# Reshaping a nanobody against RaiA

The surface this nanobody covers on RaiA, a ribosome-associated translation inhibitor from Psychrilyobacter, takes in an early loop, the helix that follows it, parts of nearby strands and the start of a later helix. It mixes exposed tyrosines with charged side chains.

Target sequence: MRTIIRGRHLEVTEGIRNYAEKRFGKLETYFNNIDETEVVLKYEDKKVYGVEVIVNTKGNKYIAKTKGGELYAEIDRAKEKIKGVLTKEKKKIIDGKREEKIENE

Starting nanobody: QVQLVESGGGLVQAGASLRLSCAASGSISDGGFSMFGWYRQAPGKQRELVAAIVTSTGDTNYADSVKGRFTISRDRAKNMVYLQMNSLKPEDTAVYYCNFEAVIGRRSEQSWGQGTQVTVSS

Backbone model:
Amino acid sequence: MRTIIRGRHLEVTEGIRNYAEKRFGKLETYFNNIDETEVVLKYEDKKVYGVEVIVNTKGNKYIAKTKGGELYAEIDRAKEKIKGVLTKEKKKIIDGKREEKIENE
Amino acid sequence: QVQLVESGGGLVQAGASLRLSCAASGSISDGGFSMFGWYRQAPGKQRELVAAIVTSTGDTNYADSVKGRFTISRDRAKNMVYLQMNSLKPEDTAVYYCNFEAVIGRRSEQSWGQGTQVTVSS
């Protein structure tokens, strides 16, 4: 898995990059076959920060977005949000396989 | 501005422990826009992040090379930041710097201490 941290209208320091990488580098724990995770850190004016997480798998793209007044808090919120999205999608795949198996019997 | 003064460095044997201290003074925000960090620089190498702690949440990050051996902590009442270094190795030999970073709009304001030498003999 490859994790890319980008800035948009925001300086991305080594401290910020390291913080984000450590949060998003564990997504493989929750969802297999992640090809790339891209995290875009944005300054949106008047002390509003945005975080957009894009997870690319072989067949799908998953997105979570947050915004608020504290950059590090928004990174944490975005990580929890994308974790929830991936967990829900993993469950649908498992449930879909179970239902397909039952129908074919 | 934030001023930082490190202390606690020294010469120790491999396997020993040291605790570095960083005294912080000035305008320190606990509003979630800032982070304290410990960096180190060995001779002929680039400065690298060792450990960091977010002021608002207390969440920590560590370099892989020190994970499980080093612990960053903060005493808000005393404006002190600590680095507990256990099971020290010769490769931990470096000048250790305390850093404070505050995100201001598009940019980060950084403050650096003068550094404290840690030498680990085999």
């Amino acid at each position: 898995m490859r994790t890319i941290i980008r800035g948009r209208h925001l300086e991305v320091t080594e401290g910020i990059r390291n913080y984000a990488e450590k949060r998003f580098g564990k997504l493989e724990t929750y969802f297999n076959n992640i090809d790339e995770t891209e995290v875009v850190l944005k300054y949106e004016d008047k002390k509003v920060y945005g975080v957009e997480v894009i997870v690319n798998t072989k067949g799908n793209k998953y997105i979570a977005k947050t915004k608020g007044g504290e950059l590090y808090a928004e990174i944490d919120r975005a990580k929890e949000k994308i974790k929830g999205v991936l967990t829900k999608e993993k469950k649908k795949i498992i449930d879909g396989k179970r239902e397909e198996k039952i129908e074919n019997e | 501005q934030v001023q930082l003064v490190e202390s606690g460095g020294g010469l120790v044997q491999a396997g020993a422990s040291l605790r570095l201290s960083c005294a912080a003074s000035g305008s320190i925000s606990d509003g979630g826009f800032s982070m304290f960090g410990w960096y180190r620089q060995a001779p002929g190498k680039q400065r690298e992040l060792v450990a960091a702690i977010v002021t608002s949440t207390g969440d920590t990050n560590y370099a892989d090379s020190v994970k499980g051996r080093f612990t960053i902590s903060r005493d808000r009442a005393k404006n002190m930041v600590y680095l507990q270094m256990n099971s020290l190795k010769p490769e931990d030999t470096a000048v250790y710097y305390c850093n404070f970073e505050a995100v201001i709009g598009r940019r980060s304001e950084q403050s650096w201490g003068q550094g404290t030498q840690v030498t680990v003999s085999s």

All structures here are computed, and so is every verdict on whether a change strengthens, weakens or preserves binding; nothing is measured. Numbering runs sequentially along each chain, without an antibody scheme. Substitutions are always in the binder, and each round is compared with the parent sequence, the best design up to that point.

## N61Q + E101L

Would the N61Q + E101L variant be expected to bind less well than the parent sequence?

Yes, less well. In the parent, CDR2's N61 lies against target Y19 and K22 and hydrogen-bonds to R23, while CDR3's E101 hydrogen-bonds to target T13. Leucine cannot make that bond, but the variant yields no reliable structure, so the cause is uncertain. The parent stays.

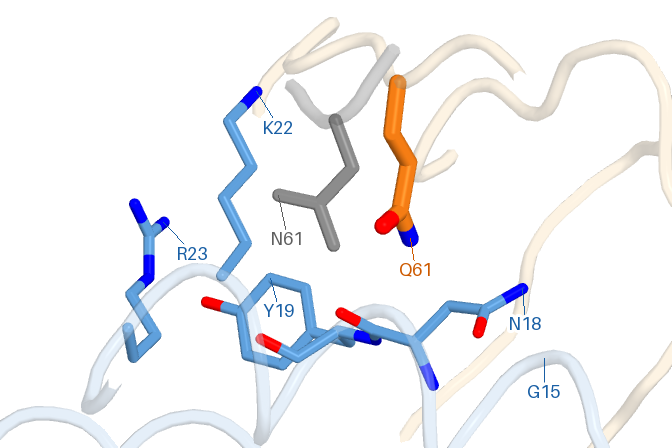
N61Q near target N18, Y19, K22 and R23, with the old side chain in gray, the new one in orange and target residues in blue. These views use one predicted model apiece and draw its polar contacts as dashes; the text counts only contacts that most of the models share.

## G32Y + S108G

Is predicted binding lower or higher after G32Y + S108G?

Lower. In CDR1, G32 only grazes target E70, L71 and Y72, and the tyrosine rests on target K47 instead. Position 108 in CDR3 keeps its backbone hydrogen bond to target E11, but framework L49 loses its own to target E14. The tyrosine may be too bulky, or the new glycine too flexible. Neither is kept.

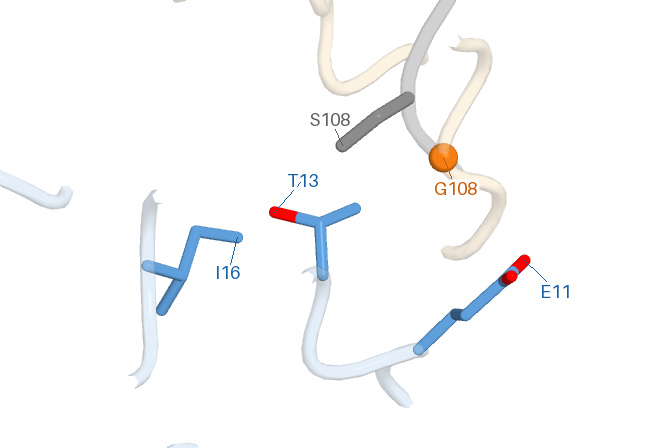
S108G beside target E11, T13 and I16.

## D59A + V103L

How would you describe the modelled impact of D59A + V103L on binding?

Positive, most likely. D59 in CDR2 sits near target D76, and alanine removes that like-charge pairing while touching target Y19. In CDR3, V103 contacts target Y49, whereas the longer leucine also reaches L10 and L71. Less repulsion and fuller hydrophobic packing could both contribute. This variant becomes the parent sequence.

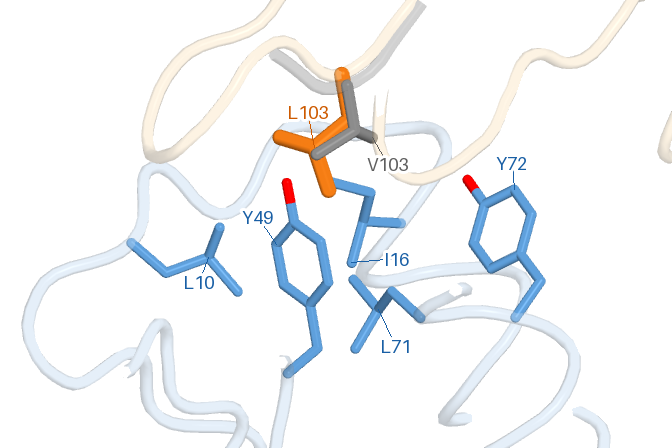
V103L among target L10, I16, Y49, L71 and Y72.

## S56G + R106I

Is the S56G + R106I variant predicted to be worse at binding than the parent sequence?

No, they're comparable. Glycine gives up the hydrogen bond from CDR2's S56 to target E70. Isoleucine in CDR3 does what R106 does, leaning on target H9 and Y43 and pairing backbones with E11. Neither the serine's bond nor the arginine's charge appears essential, but the parent is retained.

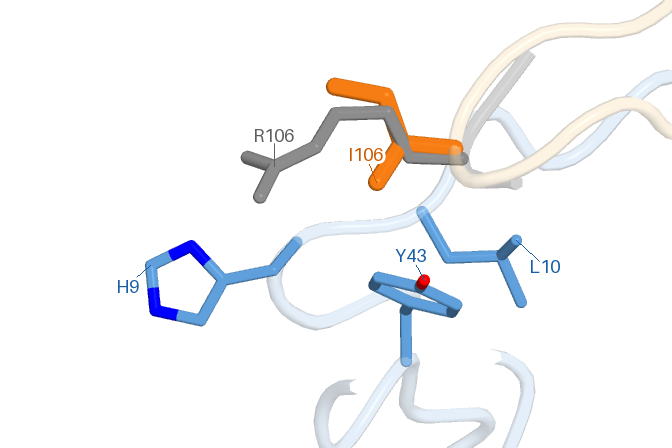
R106I next to target H9, L10 and Y43.

## G32S + S108H

What's the computed binding outcome of G32S + S108H?

A reduction. Serine finds no stable contact where G32 brushes the target. Histidine lies against target E11 and T13 but lacks S108's backbone bond to E11, and binder R106 loses its backbone pairing with E11 too. The ring may push this stretch of CDR3 out of position. Both are dropped.

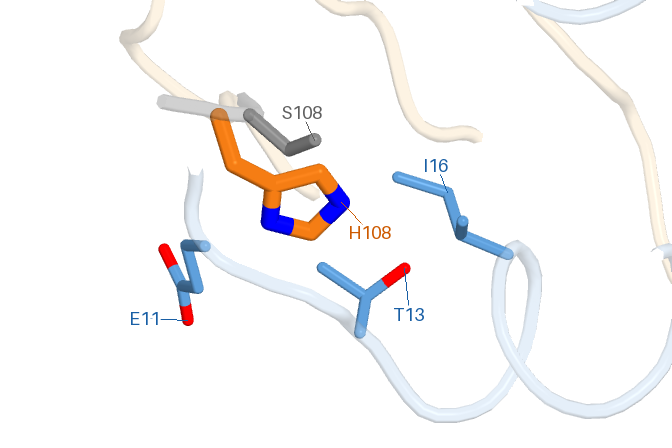
S108H with target E11, T13 and I16.

## V54G + I104F

Would the V54G + I104F variant be expected to bind less well than the parent sequence?

Yes, much less well. V54 in CDR2 sits against target Y19 and Y72, and glycine has no side chain to offer them. Position 104 in CDR3 only skims target Y49, as either isoleucine or phenylalanine. The lost tyrosine packing is the likelier cause, and the parent stands.

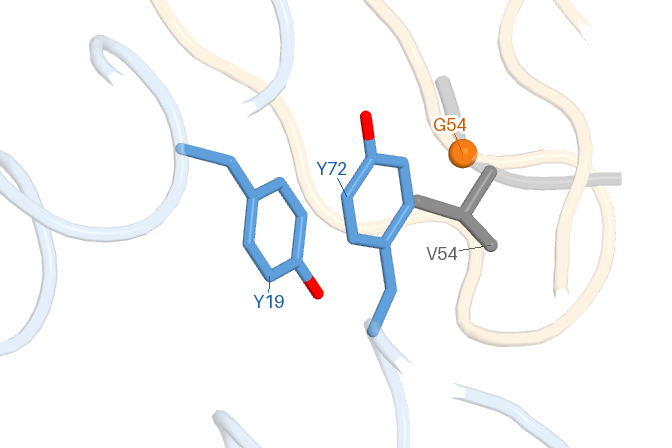
V54G facing target Y19 and Y72.

## G32A + M35Q

Is predicted binding lower or higher after G32A + M35Q?

Higher. Where G32 makes only glancing contact, alanine settles on target Y49 and forms a backbone hydrogen bond with L71. Glutamine largely gives up M35's packing on target G15 and Y72, but binder F33 now meets G15 and Y19. CDR1 seems to reseat, perhaps because alanine restricts the backbone while adding little bulk. Both substitutions carry forward.

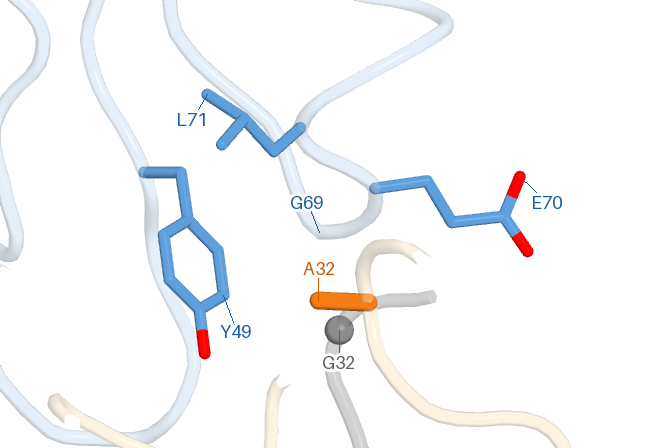
G32A alongside target Y49, G69, E70 and L71.

## G105F + R107Y

How would you describe the modelled impact of G105F + R107Y on binding?

Negative, most likely. In CDR3, phenylalanine keeps G105's backbone bond to target Y49 and adds contact with Y43 and K47. Position 107 hardly reaches target E11 before or after. The contacts do not explain the decline, and the pair is set aside.

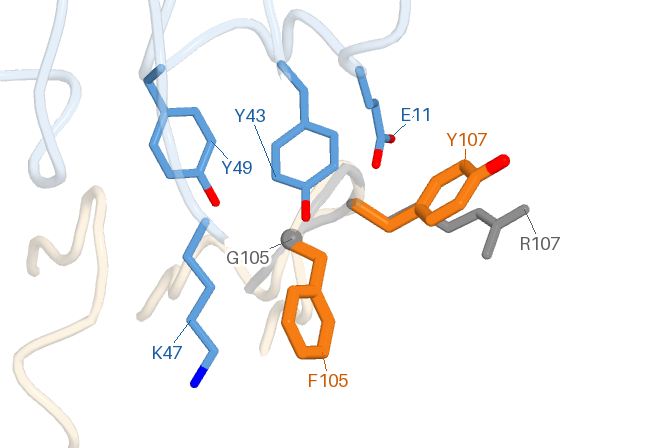
G105F + R107Y near target E11, Y43, K47 and Y49.

## V54L + S56A

Is the V54L + S56A variant predicted to be worse at binding than the parent sequence?

No, it's better. Leucine meets target Y19 and Y72 as valine does, possibly more snugly. S56, by now hydrogen-bonded to Y72, becomes an alanine resting against it. Binder A32 gains a backbone bond to Y72, while framework D64 loses its salt bridge to target K22. Nonpolar contact around these tyrosines appears to outweigh that loss. This is the new parent sequence.

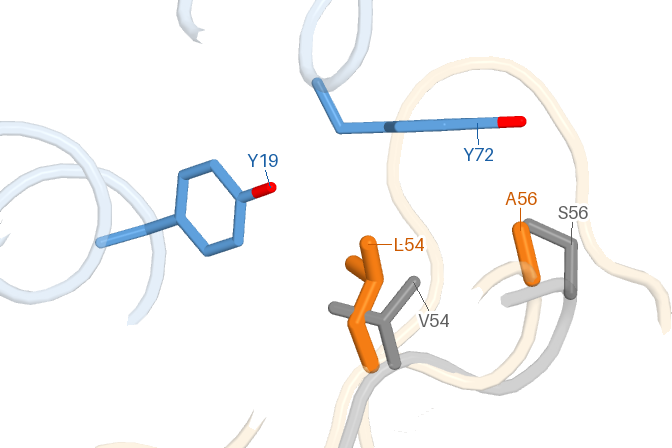
V54L + S56A at target Y19 and Y72.

## F33K + G105E

What's the computed binding outcome of F33K + G105E?

A large reduction. F33 nestles among target G15, I16, Y19 and Y72, whereas lysine only brushes G69 and Y72. Neighboring binder A32 also loses its backbone bonds. E105 adds a hydrogen bond to target Y43, probably poor compensation for vacating a hydrophobic site. The parent is unchanged.

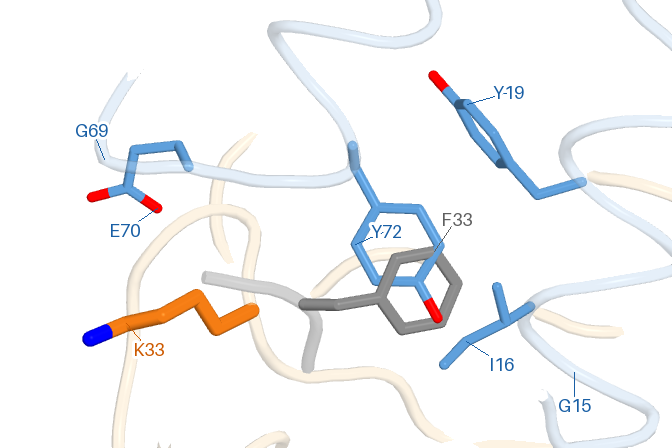
F33K with target G15, I16, Y19, G69, E70 and Y72.

## L54E + S108G

Would the L54E + S108G variant be expected to bind less well than the parent sequence?

Yes, by a wide margin. Glutamate retains L54's contact with target Y72 but loses Y19, and a charge is probably unwelcome beside these rings. G108 preserves the backbone bond to target E11, yet binder L49 comes away from target E14. Both are discarded.

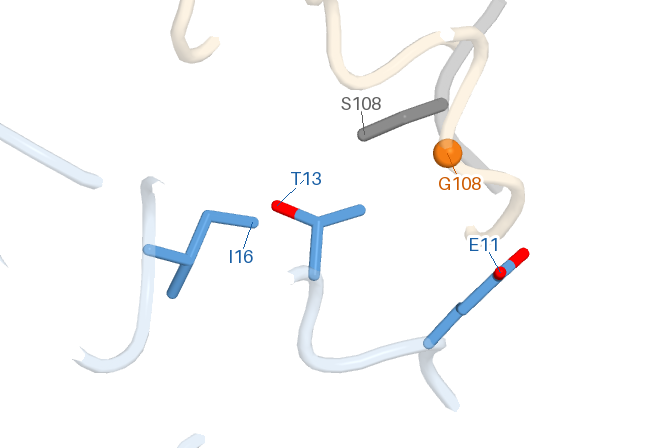
S108G near target E11, T13 and I16.

## L54M + L103P

Is predicted binding lower or higher after L54M + L103P?

Far lower. Methionine touches the same tyrosines as L54. Proline keeps L103's contacts with target Y49 and L71 but trades L10 for Y72, and binder A32 loses its backbone bonds to L71 and Y72. The rigid proline may distort CDR3 and disturb CDR1, though methionine could share the blame. The parent stays.

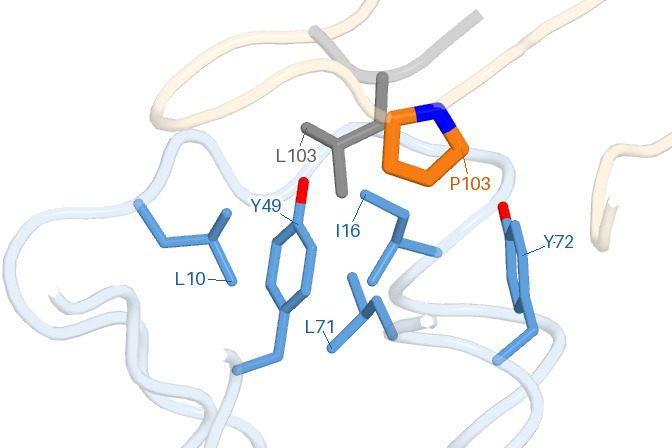
L103P among target L10, I16, Y49, L71 and Y72.

## L103V + S108A

How would you describe the modelled impact of L103V + S108A on binding?

Negative, most likely. Back at valine, position 103 touches target I16 and Y49 but no longer L10 or L71. A108 maintains the backbone bond to target E11 and adds some packing there. The shorter reach at 103 is a plausible cause, and neither substitution is adopted.

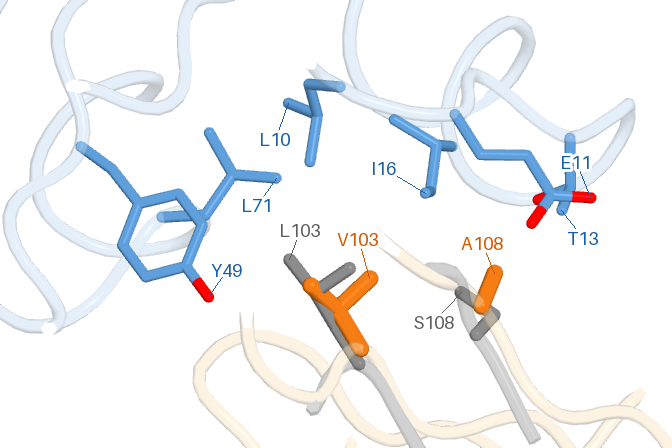
L103V + S108A with target L10, E11, T13, I16, Y49 and L71.

## T57F + L103Y

Is the T57F + L103Y variant predicted to be worse at binding than the parent sequence?

Yes, far worse. Position 57 in CDR2 contacts target Y72 with either side chain. Tyrosine at 103 hydrogen-bonds to the backbone of target E11 and T13 but abandons Y49 and L71. It may be too long for leucine's place, so that its new bonds come at the cost of fit. The parent is retained.

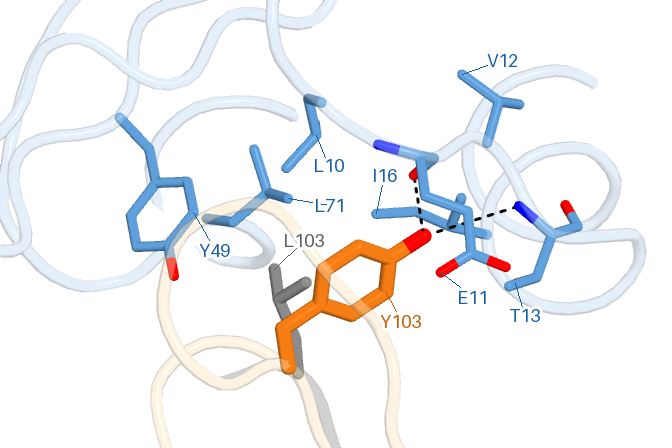
L103Y amid target L10, E11, T13, I16, Y49 and L71.

## G31V + N61Y

What's the computed binding outcome of G31V + N61Y?

A steep reduction. In CDR1, G31 skims target E70 and Y72, and valine makes no lasting contact. Tyrosine lies on target N18, forfeiting N61's hydrogen bond to that residue's backbone and its contact with K22. Binder A32 also loses its bond to Y72, so either substitution could be responsible. Both are dropped.

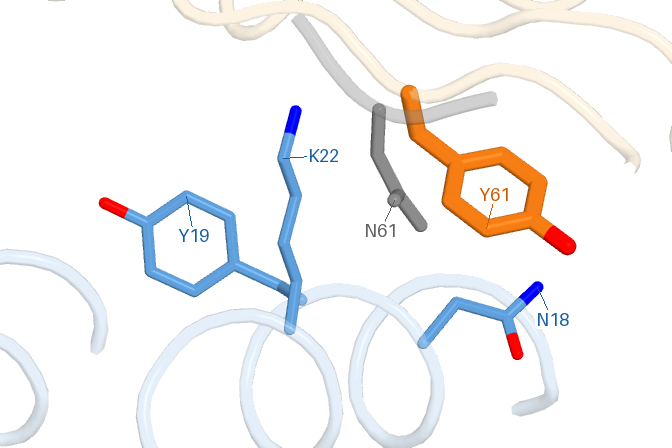
N61Y beside target N18, Y19 and K22.

## A32L + S108A

Would the A32L + S108A variant be expected to bind less well than the parent sequence?

Yes, much less well. Leucine rests on target E70, without A32's packing on Y49 or its backbone bonds to L71 and Y72. Binder F33 leaves target G15, I16 and Y19, while A108 keeps its bond to target E11. Extra bulk at 32 seems to unseat CDR1, and the parent stands.

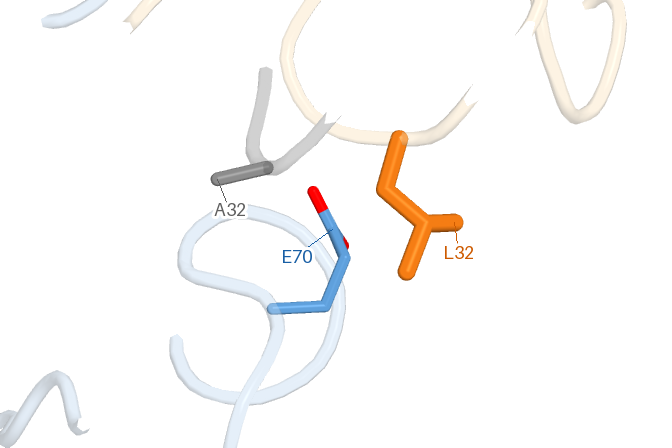
A32L near target E70, with the old binder laid onto the new pose.

## F33W + L54Y

Is predicted binding lower or higher after F33W + L54Y?

Much lower. Tryptophan touches the same target residues as F33. Y54 stays on target Y19 and hydrogen-bonds to the G15 backbone, but loses Y72. Binder Y39 and N61 also slip off target E14 and K22, respectively. Enlarging both side chains may overcrowd their shared site. Neither is kept.

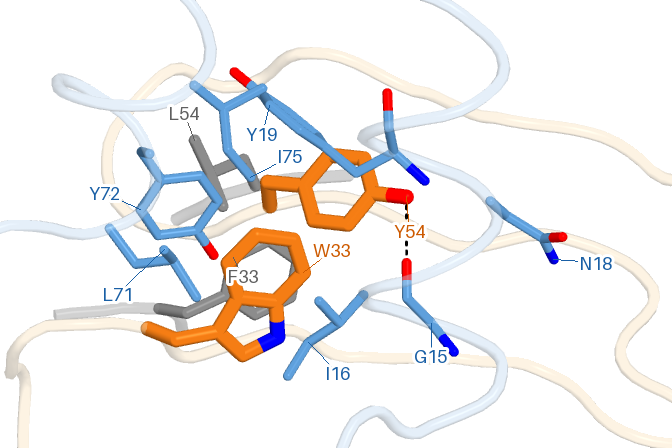
F33W + L54Y around target G15, I16, Y19 and Y72.

## E101W + S108R

How would you describe the modelled impact of E101W + S108R on binding?

Strongly negative, most likely. In the parent, E101 hydrogen-bonds to target T13 and S108 to target E11. Bulkier replacements may not fit along this loop, but no dependable structure emerges to show it. The parent is unchanged.

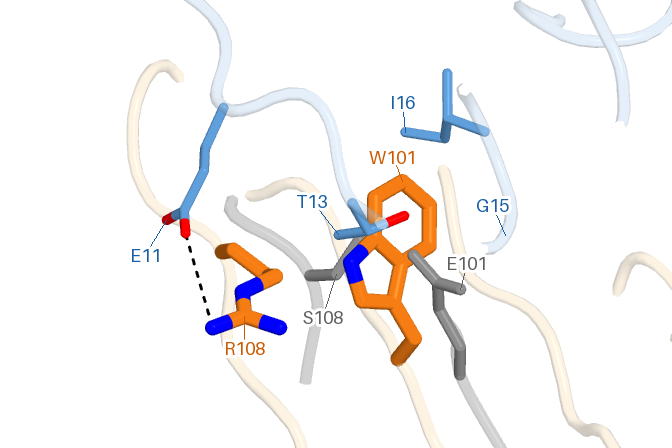
E101W + S108R near target E11, T13, G15 and I16.

## L103I + R107V

Is the L103I + R107V variant predicted to be worse at binding than the parent sequence?

Yes, far worse. Isoleucine keeps target L10 and Y49 but swaps L71 for I16, and valine loses R107's faint contact with target E11. Binder R106 no longer pairs with E11's backbone, and binder L49 leaves target E14. Both new side chains branch next to the backbone, which may reshape CDR3. The parent stays.

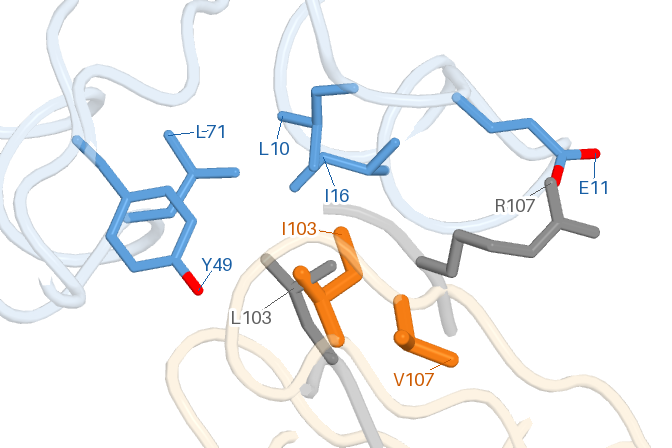
L103I + R107V with target L10, E11, I16, Y49 and L71.

## What RaiA asks of a binder

The best design comes from the ninth round and carries G32A + M35Q + V54L + S56A + D59A + V103L. It is predicted to bind far better than the start, with a confidently modelled interface.

Final nanobody: QVQLVESGGGLVQAGASLRLSCAASGSISDGAFSQFGWYRQAPGKQRELVAAILTATGATNYADSVKGRFTISRDRAKNMVYLQMNSLKPEDTAVYYCNFEALIGRRSEQSWGQGTQVTVSS

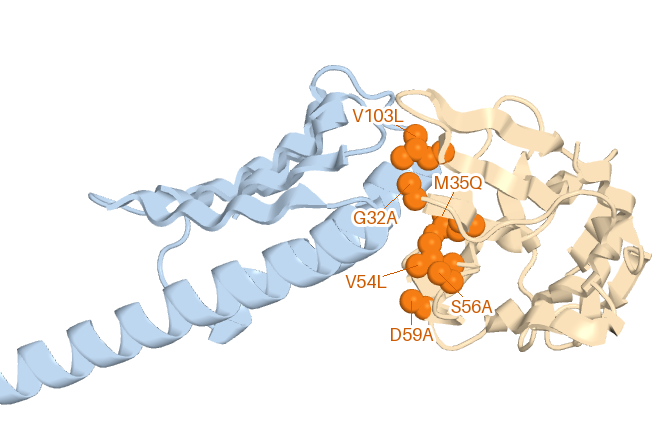
The final complex, with the target pale blue, the binder pale orange and the side chains that differ from the start as orange spheres.

Because substitutions come in pairs, preferences at single positions are inferences. The predictions favor a closely fitted nonpolar center: binder F33 and L54 against target Y19 and Y72, A56 beside Y72, and L103 spanning target L10, Y49 and L71. At binder position 32 they favor alanine, small enough to let the backbone pair with target L71 and Y72.

Around that center, they favor keeping the binder's hydrogen bonds: L49 to target E14, N61 to N18, E101 to T13, G105 to Y49, and R106 and S108 to E11. Most involve backbone atoms, so loop shape probably matters, while isoleucine appears tolerated at 106.

The predictions disfavor charge at binder positions 33 and 54, bulk at 32, glycine at 54, replacements for L103 or S108, and perhaps an acid at 59 near target D76. Extra contacts at the rim do not appear to repay a disturbed center.